User: The target is a cytoplasmic protein from Methylomonas, possibly just one domain: MKPEDLQKLVTLPMPYGKYKGRVIADLPSHYLNWFAREGFPGGELGRLLALMQEMDHNGLKPLLDPLRQAKLFK
The starting antibody Fv is: VH: QVQLVESGAEVKKPGSSVKVSCKASGGSISYYVISWVRQAPGRGLEWMGRFAVFSGKPNYAQNFPGRVTITADKSTSTVYMELRSLTSDDTAVYYCAREEGPSGLDVWGQGTMVTVSS VL: AIRMTQSPSTLSASVGDRVTITCRASQTIDDVLAWYQQKPGKAPKLLIYDANKLESGVPSRFSGSGSGTEFTLTISSLQPDDFATYYCQQDYGDSPATFGQGTRLEIK

The two are predicted to dock like this:
């Protein structure tokens, strides 16, 4: 896991699906769990979705709060 | 706008197989899950299985043991469902449908009538 | 497999009525439930996903509620276009997806 990956969770939008356009860090838990069941896509998107699902599952979403605040005060 | 177009109606003999195609238009299928759902005449909907195109992972209903195979060809944006060892009980309309997360089939094909008669 | 039971099997109603269709799951499915409308000779159409979220393009007179094992579809003011068969569907966890047996909504 790289620091830049955490920043991408709070900036990059989901490119497809019912939550298209929603920042990855804001995807619902049940959607992330659905990917865990169905398998994650390849490439950067799959890596970020897996990271977000792991963080959400382990209660680690608060680690993103400083990165959200930095985004607001850029 | 995504559209799903299925292959044409088929008449089959008992013991044979059928392979129905489902071609997507309007974008890449790489992020889709495609489900297959059938409906016997005058009956309700029956889920057969799904294929997660982004992972290549199938999942099948248990009431078709060893008879169903779902595959995809990303280069043609087409998903296939093959049902083997057909009986007259398999006479139905076969739909493909796109799954967007765990609780919604939001785009449906027009349906493919498969008639199994001796 | 998770069994989905709809009630009633058939419902007669008039234009303008408020109607409610119920779907019961044999075990908890949290909110992982969808509602579909199907007219004769047509593919089903998604109305509601995640128990209570309205699909794009679906009239606001349709609404869904419930969680766990009990779910309802409500049409607040029935229109002529709403006479159809309605299905619920669960897709919870690793279990195979299943549909309810359907509810036929008929004009009175």
């Amino acid at each position: 896991m790289k620091p830049e990956d955490l920043q991408k969770l709070v900036t990059l939008p989901m490119p497809y699906g019912k939550y298209k356009g929603r920042v990855i860090a804001d995807l619902p838990s049940h959607y992330l769990n659905w990917f865990a069941r169905e398998g994650f896509p390849g490439g950067e998107l799959g890596r970020l979705l897996a990271l977000m699902q792991e963080m959400d599952h382990n209660g680690l979403k608060p680690l993103l709060d400083p990165l959200r605040q930095a985004k607001l005060f850029k | 706008q995504v559209q799903l177009v299925e292959s044409g109606a088929e008449v089959k003999k008992p013991g044979s197989s059928v392979k129905v195609s489902c071609k997507a238009s309007g974008g890449s299928i790489s992020y889709y899950v495609i489900s297959w759902v059938r409906q016997a005449p005058g009956r309700g909907l029956e889920w057969m299985g799904r294929f997660a195109v982004f992972s290549g992972k199938p999942n099948y209903a248990q009431n078709f043991p060893g008879r169903v195979t779902i595959t995809a060809d990303k280069s043609t944006s087409t998903v296939y469902m093959e049902l083997r060892s057909l009986t007259s009980d398999d006479t139905a309309v076969y739909y493909c449908a796109r799954e967007e997360g765990p609780s919604g089939l939001d785009v449906w094909g027009q349906g493919t009538m498969v008639t199994v008669s001796s | 497999a998770i069994r989905m039971t709809q009630s009633p099997s058939t419902l007669s109603a008039s234009v303008g009525d408020r109607v409610t269709i119920t779907c019961r799951a044999s075990q908890t499915i949290d909110d992982v439930l969808a509602w579909y409308q199907q007219k004769p000779g047509k593919a089903p159409k998604l109305l509601i996903y995640d128990a209570n979220k309205l699909e794009s393009g679906v009239p606001s007179r349709f609404s869904g509620s419930g969680s766990g094992t009990e779910f309802t579809l409500t049409i607040s003011s029935l229109q002529p276009d709403d006479f159809a068969t309605y299905y619920c569907q669960q897709d919870y966890g690793d279990s195979p997806a299943t549909f309810g047996q359907g509810t036929r909504l008929e004009i009175k």
What is the site like?

Model: It spans target loop residues Tyr16 to Tyr19, helical His30, Tyr31, Trp34, Phe35, Arg37 and Glu38, and loop residues Gly39 to Pro41. Antibody residues carry VH or VL, numbered sequentially along each chain; unprefixed residues are the target's. All structures and binding effects here are computed, not measured.

User: VH Ser55 hydrogen-bonds to Glu38's backbone, VL Tyr49 touches Lys18, and VL Asp50 hydrogen-bonds to Tyr19 and His30. How does changing them to asparagine, histidine and tyrosine, respectively, affect binding?

Model: Predicted binding is far weaker, with no reliable pose. Lost hydrogen bonds may contribute.

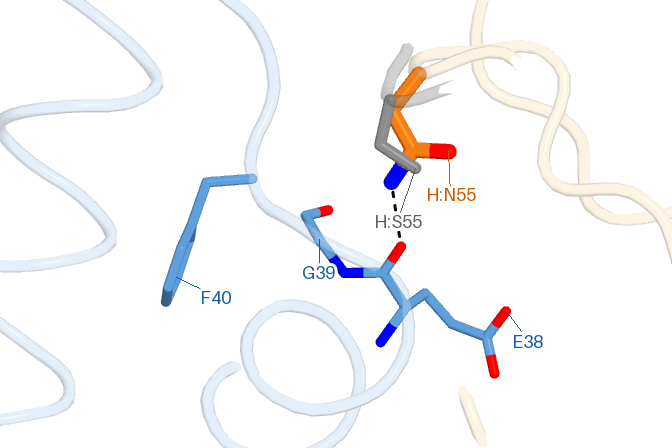
VH serine 55 to asparagine near Glu38 and Gly39, with the old side chain gray, the new orange and target residues blue. Here and below, any dashes link polar atoms that lie close in one sampled model; only those that persist from model to model count as bonds in the text.

User: Should VH valine 33 to isoleucine, glutamate 100 to aspartate and proline 102 to serine be avoided? The valine and proline touch Trp34, the glutamate Gly17.

Model: Together, yes: predicted binding drops sharply. No dependable pose emerges to show why.

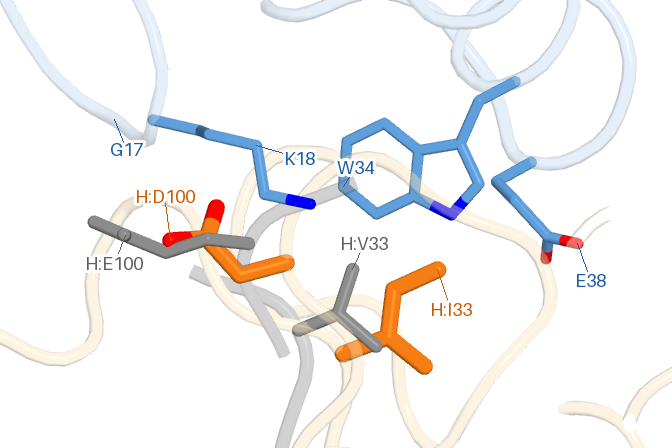
VH valine 33 to isoleucine and glutamate 100 to aspartate, near Trp34 and Gly17.

User: Is binding looser after VH serine 55 to glutamine and proline 102 to methionine, where the originals contact Glu38, Gly39 and Trp34?

Model: Yes, much looser in the prediction. Placement is uncertain, but the longer side chains may not fit.

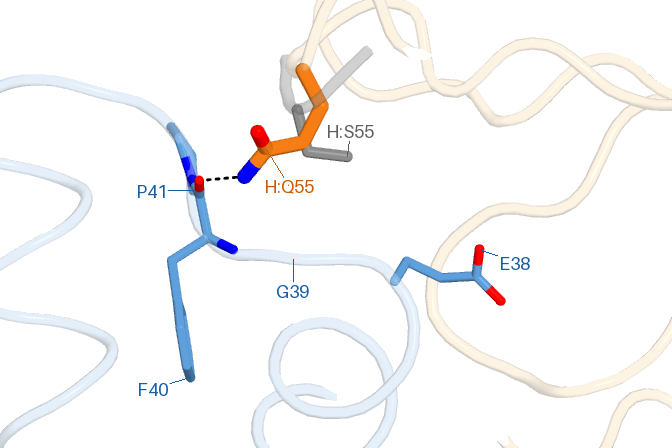
VH serine 55 to glutamine, near Glu38 and Gly39.

User: VH Tyr31 touches Tyr16, Pro41 and Leu45, and VH Ala52 touches Glu38. How does a mutant with methionine and lysine there, respectively, bind?

Model: More weakly, by prediction. Methionine contacts Tyr16, Gly17, Phe35 and Pro41. Lysine forms a salt bridge with Glu38 while VH Arg50 loses its own, suggesting competition for one carboxylate.

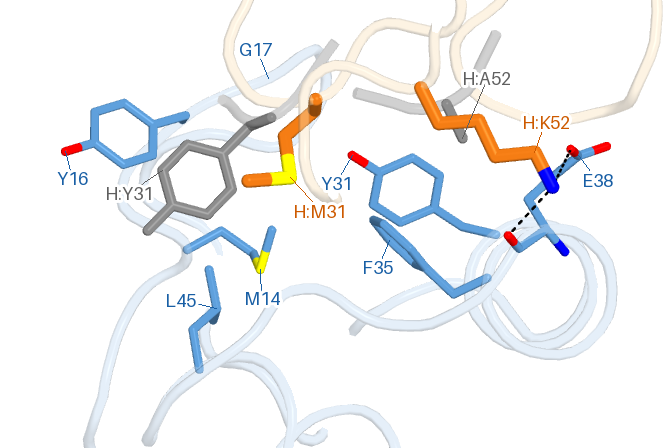
VH tyrosine 31 to methionine and alanine 52 to lysine, near Tyr16 and Glu38.

User: VH Arg50 pairs with Glu38, VH Gly101 grazes target Tyr31 and Trp34, and VL Tyr92 grazes Arg37. Should changing them to tyrosine, alanine and phenylalanine be avoided?

Model: Yes, computed binding falls. Removing the salt bridge could matter, though the pose is unresolved.

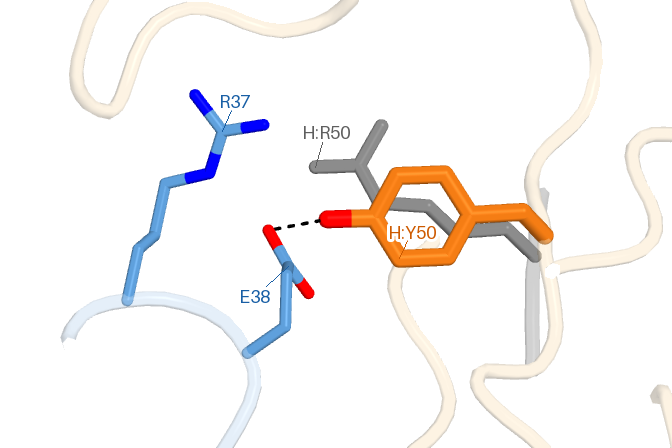
VH arginine 50 to tyrosine, near Arg37 and Glu38.

User: Does binding weaken with VH tyrosine 31 to phenylalanine, beside Tyr16, plus VL tyrosine 92 to arginine and aspartate 94 to serine, both skimming Arg37?

Model: No, it is predicted to stay similar. Phenylalanine keeps Tyr16 and Pro41, arginine skims Arg37, and serine has no lasting contact. VL Glu55 loses its Lys18 bridge, which may be dispensable.

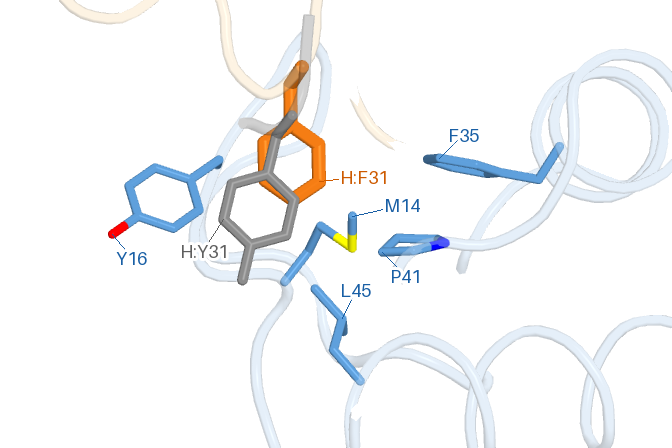
VH tyrosine 31 to phenylalanine, near Tyr16 and Pro41.

User: How does VH serine 55 to asparagine with glycine 101 to alanine compare? The serine holds Glu38's backbone; the glycine brushes target Tyr31 and Trp34.

Model: Modelled binding is far weaker, without a trustworthy pose. Either position may need its small residue.

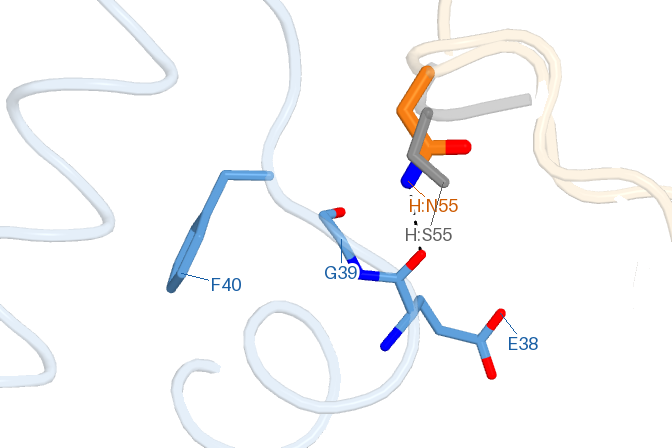
VH serine 55 to asparagine, near Glu38, Gly39 and Phe40.

User: Should I avoid combining VH valine 33 to isoleucine and proline 102 to asparagine, both on Trp34, with VL tyrosine 92 to phenylalanine, by Arg37?

Model: Yes, expected binding drops. The geometry is uncertain, but packing against Trp34 may suffer.

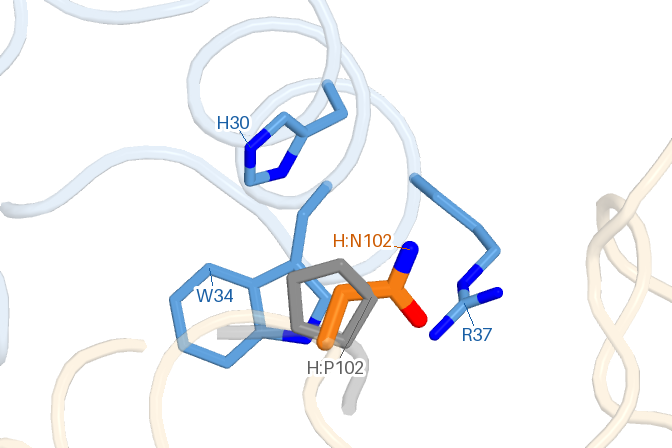
VH proline 102 to asparagine, near His30, Trp34 and Arg37.

User: Is the target held less tightly after VH alanine 52 to proline and proline 102 to isoleucine? The originals touch Glu38 and Trp34.

Model: Yes, less tightly in the model. The pose shifts: the new proline only brushes Glu38, and isoleucine's backbone hydrogen-bonds to Trp34. VH Lys57 loses Arg37 and VL Tyr49 loses Lys18, perhaps outweighing gains elsewhere.

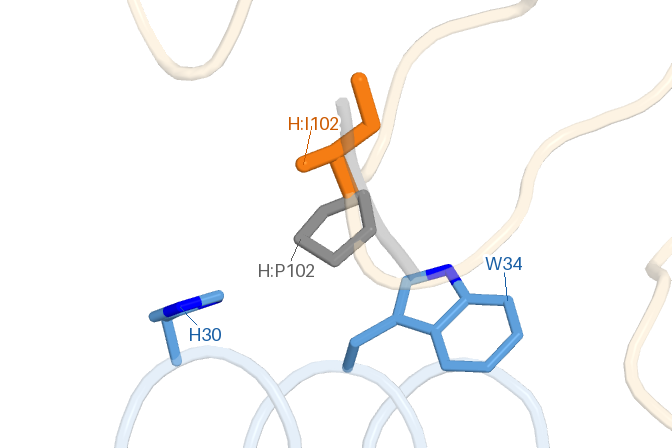
VH proline 102 to isoleucine, near His30 and Trp34.

User: How does the mutant bind with VH tyrosine 31 to asparagine, at the Tyr16 patch, and VL glutamate 55 to glutamine, at the Lys18 bridge?

Model: About like the parent sequence, by prediction. Asparagine touches Tyr16 and Gly17, while glutamine makes no stable contact. Neither the ring nor that bridge seems essential.

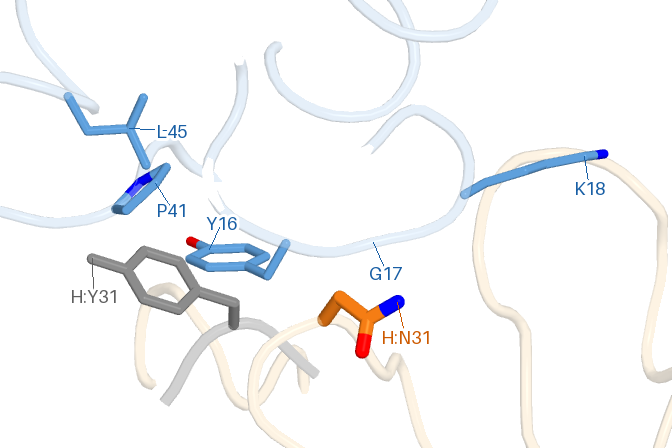
VH tyrosine 31 to asparagine, near Tyr16 and Gly17.

User: Should that VH change be avoided alongside VL valine 32 to tyrosine and glycine 93 to serine? The valine lacks steady contact; the glycine's backbone bonds to Arg37.

Model: Not necessarily; the prediction is roughly neutral. Asparagine touches Tyr16, tyrosine reaches His30, and serine keeps the backbone bond, which apparently needs no glycine.

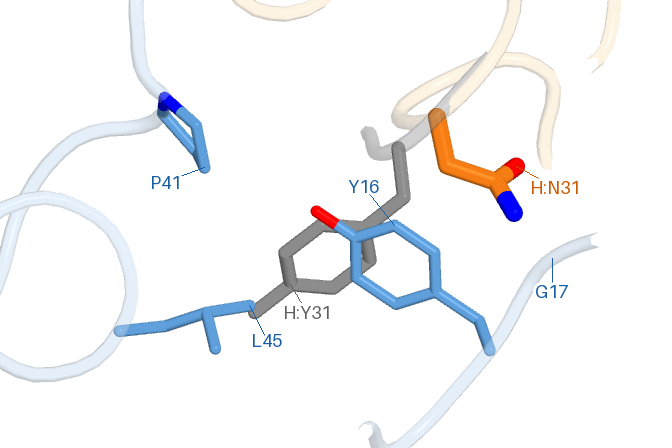
VH tyrosine 31 to asparagine, near Tyr16 and Pro41.

User: Is binding looser after VH tyrosine 31 to asparagine, VH glutamate 100 to alanine and VL tyrosine 49 to tryptophan? Their current partners include Tyr16, Gly17 and Lys18, respectively.

Model: No, it is predicted to tighten, and this becomes the parent sequence. Asparagine keeps Tyr16, alanine grazes Lys18, and the framework tryptophan covers Lys18 and Tyr19. VH Asp106 gains a Lys18 salt bridge, and VH Pro102 trades Trp34 for target Tyr19 and Tyr31. The broader ring and smaller alanine may seat the target loop better, though no change is tested alone.

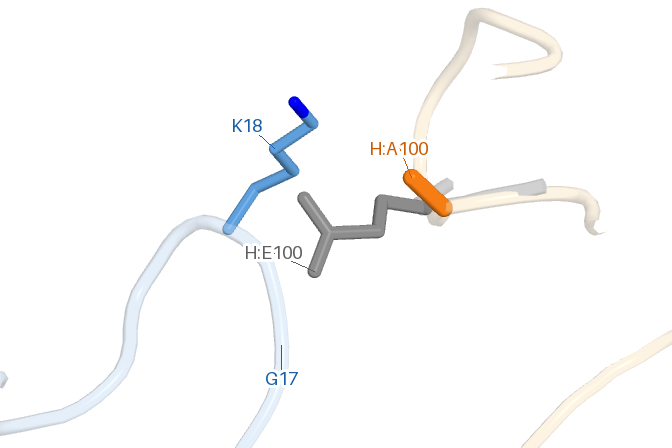
VH glutamate 100 to alanine, near Gly17 and Lys18.

User: VH Asp106 now bridges to Lys18, VL Asp50 bonds to Tyr19 and His30, and VL Asp94 skims Arg37. How does changing the first to serine and the others to leucine compare?

Model: Computed binding is weaker. Serine loses Lys18, while the leucines rest on His30 and Arg37. Nonpolar contact probably fails to repay the lost polar bonds.

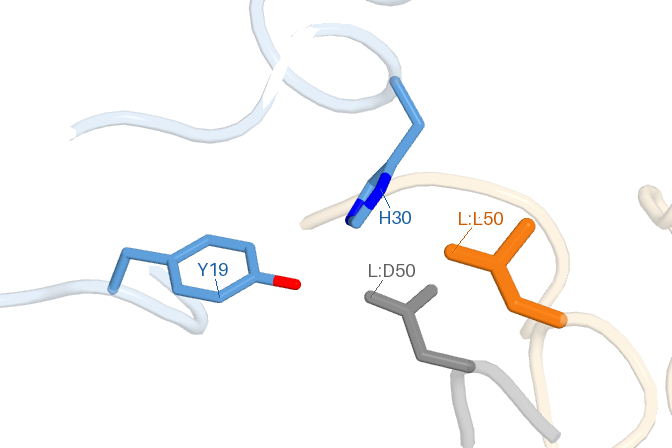
VL aspartate 50 to leucine, near Tyr19 and His30.

User: Should I avoid VH alanine 100 to glutamine and glycine 101 to serine, both grazing Lys18, with VL aspartate 94 to asparagine, by Arg37?

Model: Yes, predicted binding declines. Glutamine bonds to Gly17's backbone, serine meets Lys18 and target Tyr31, and asparagine still skims Arg37. VH Pro102 swaps both target tyrosines for Trp34. These contacts don't clearly explain the decline.

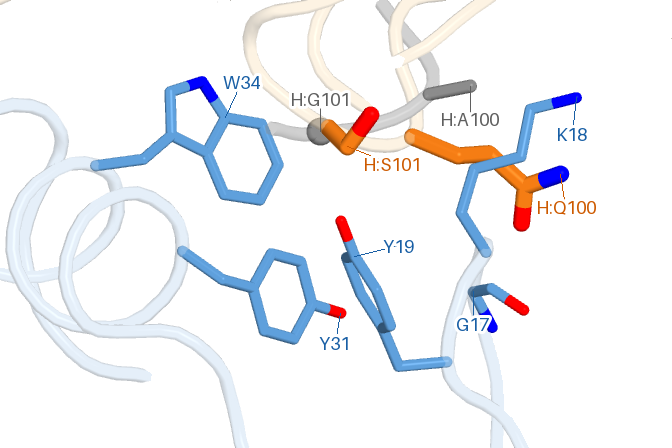
VH alanine 100 to glutamine and glycine 101 to serine, near Gly17, Lys18 and target Tyr31.

User: VH Asn31 touches Tyr16, VH Val33 touches Trp34 and Glu38, and VL Trp49 covers Lys18 and Tyr19. Does changing them to methionine, tyrosine and valine loosen binding?

Model: Yes, greatly, in a prediction with no settled pose. Tyrosine may crowd the helix, and valine may leave the loop uncovered.

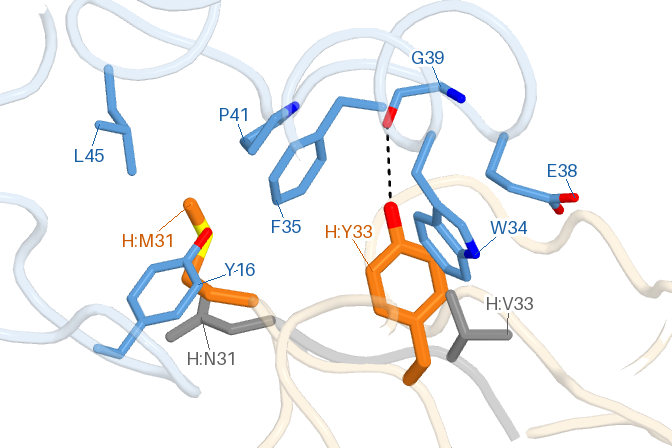
VH valine 33 to tyrosine and asparagine 31 to methionine, near Tyr16, Trp34 and Glu38.

User: How do VH asparagine 31 to serine, VH serine 55 to phenylalanine and VL tryptophan 49 to histidine fare together? The originals' partners include Tyr16, Glu38 and Lys18, respectively.

Model: Expected binding is far weaker, and the pose is unclear. Bulk beside Gly39 or a smaller ring over Lys18 could be responsible.

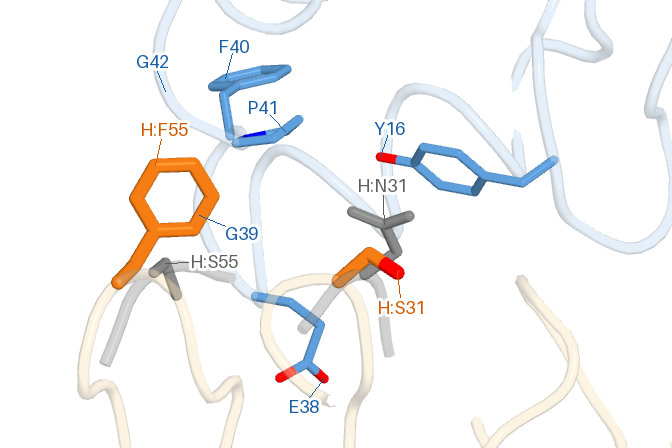
VH serine 55 to phenylalanine and asparagine 31 to serine, overlaid on the parent's pose near Tyr16, Glu38 and Gly39.

User: Should VH glutamate 99 to alanine with VL alanine 97 to methionine be avoided? The glutamate hydrogen-bonds to Trp34 and bridges to Arg37; VL Ala97 has no regular contact.

Model: No, predicted binding improves, and both changes are kept. Alanine only brushes Trp34, and methionine makes no lasting contact. VH Ala100 gains a backbone-to-backbone hydrogen bond with Lys18, and VH Pro102 leaves Tyr19 and regains Trp34. CDR-H3 may settle better, although VL Asp91 now approaches the like-charged Glu38.

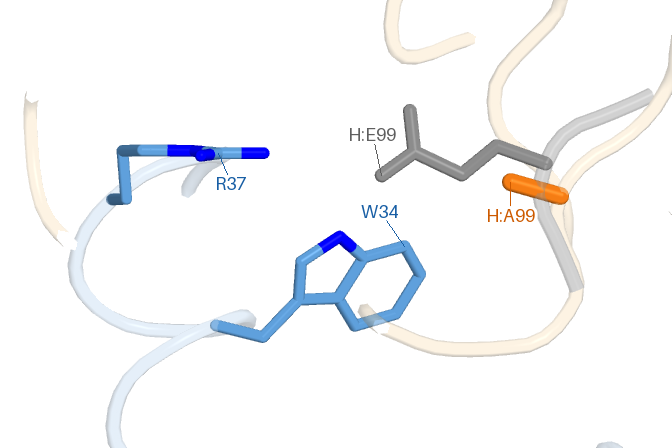
VH glutamate 99 to alanine, near Trp34 and Arg37.

User: Which design is best overall?

Model: This last mutant: VH: QVQLVESGAEVKKPGSSVKVSCKASGGSISNYVISWVRQAPGRGLEWMGRFAVFSGKPNYAQNFPGRVTITADKSTSTVYMELRSLTSDDTAVYYCARAAGPSGLDVWGQGTMVTVSS VL: AIRMTQSPSTLSASVGDRVTITCRASQTIDDVLAWYQQKPGKAPKLLIWDANKLESGVPSRFSGSGSGTEFTLTISSLQPDDFATYYCQQDYGDSPMTFGQGTRLEIK

It carries VH Asn31, Ala99 and Ala100 with VL Trp49 and Met97. Its predicted binding is far better than the starting design's, with moderate confidence in the interface.

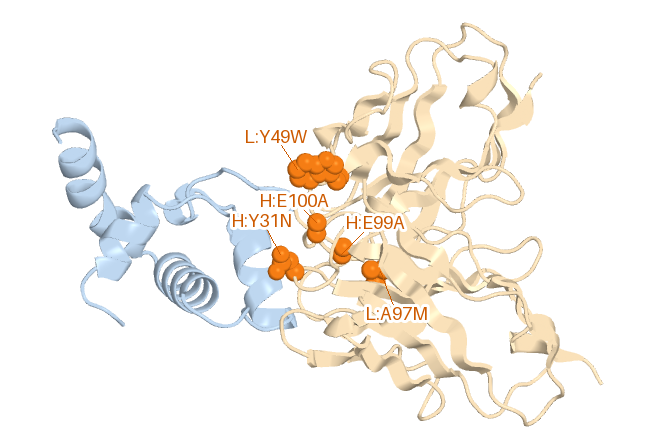
The final complex, target pale blue and antibody pale orange, with changed side chains as orange spheres.

User: What does this target want from a binder?

Model: Around Lys18, Tyr19 and His30, the predictions favor a broad aromatic at VL 49 and carboxylates at VH 106 and VL 50. From Trp34 to Pro41, they favor retaining compact VH Val33, Ala52 and Pro102, aromatic VH Phe54, and the salt bridges from VH Arg50 to Glu38 and VL Asp91 to Arg37. Alanines appear to suit VH 99 and 100, while VH 31 accepts an aromatic or asparagine.

They disfavor mutants that enlarge VH Ser55, Val33 or Gly101, or replace VH Pro102 or VL Asp50. Because every mutant combines changes, each single-position preference remains an inference.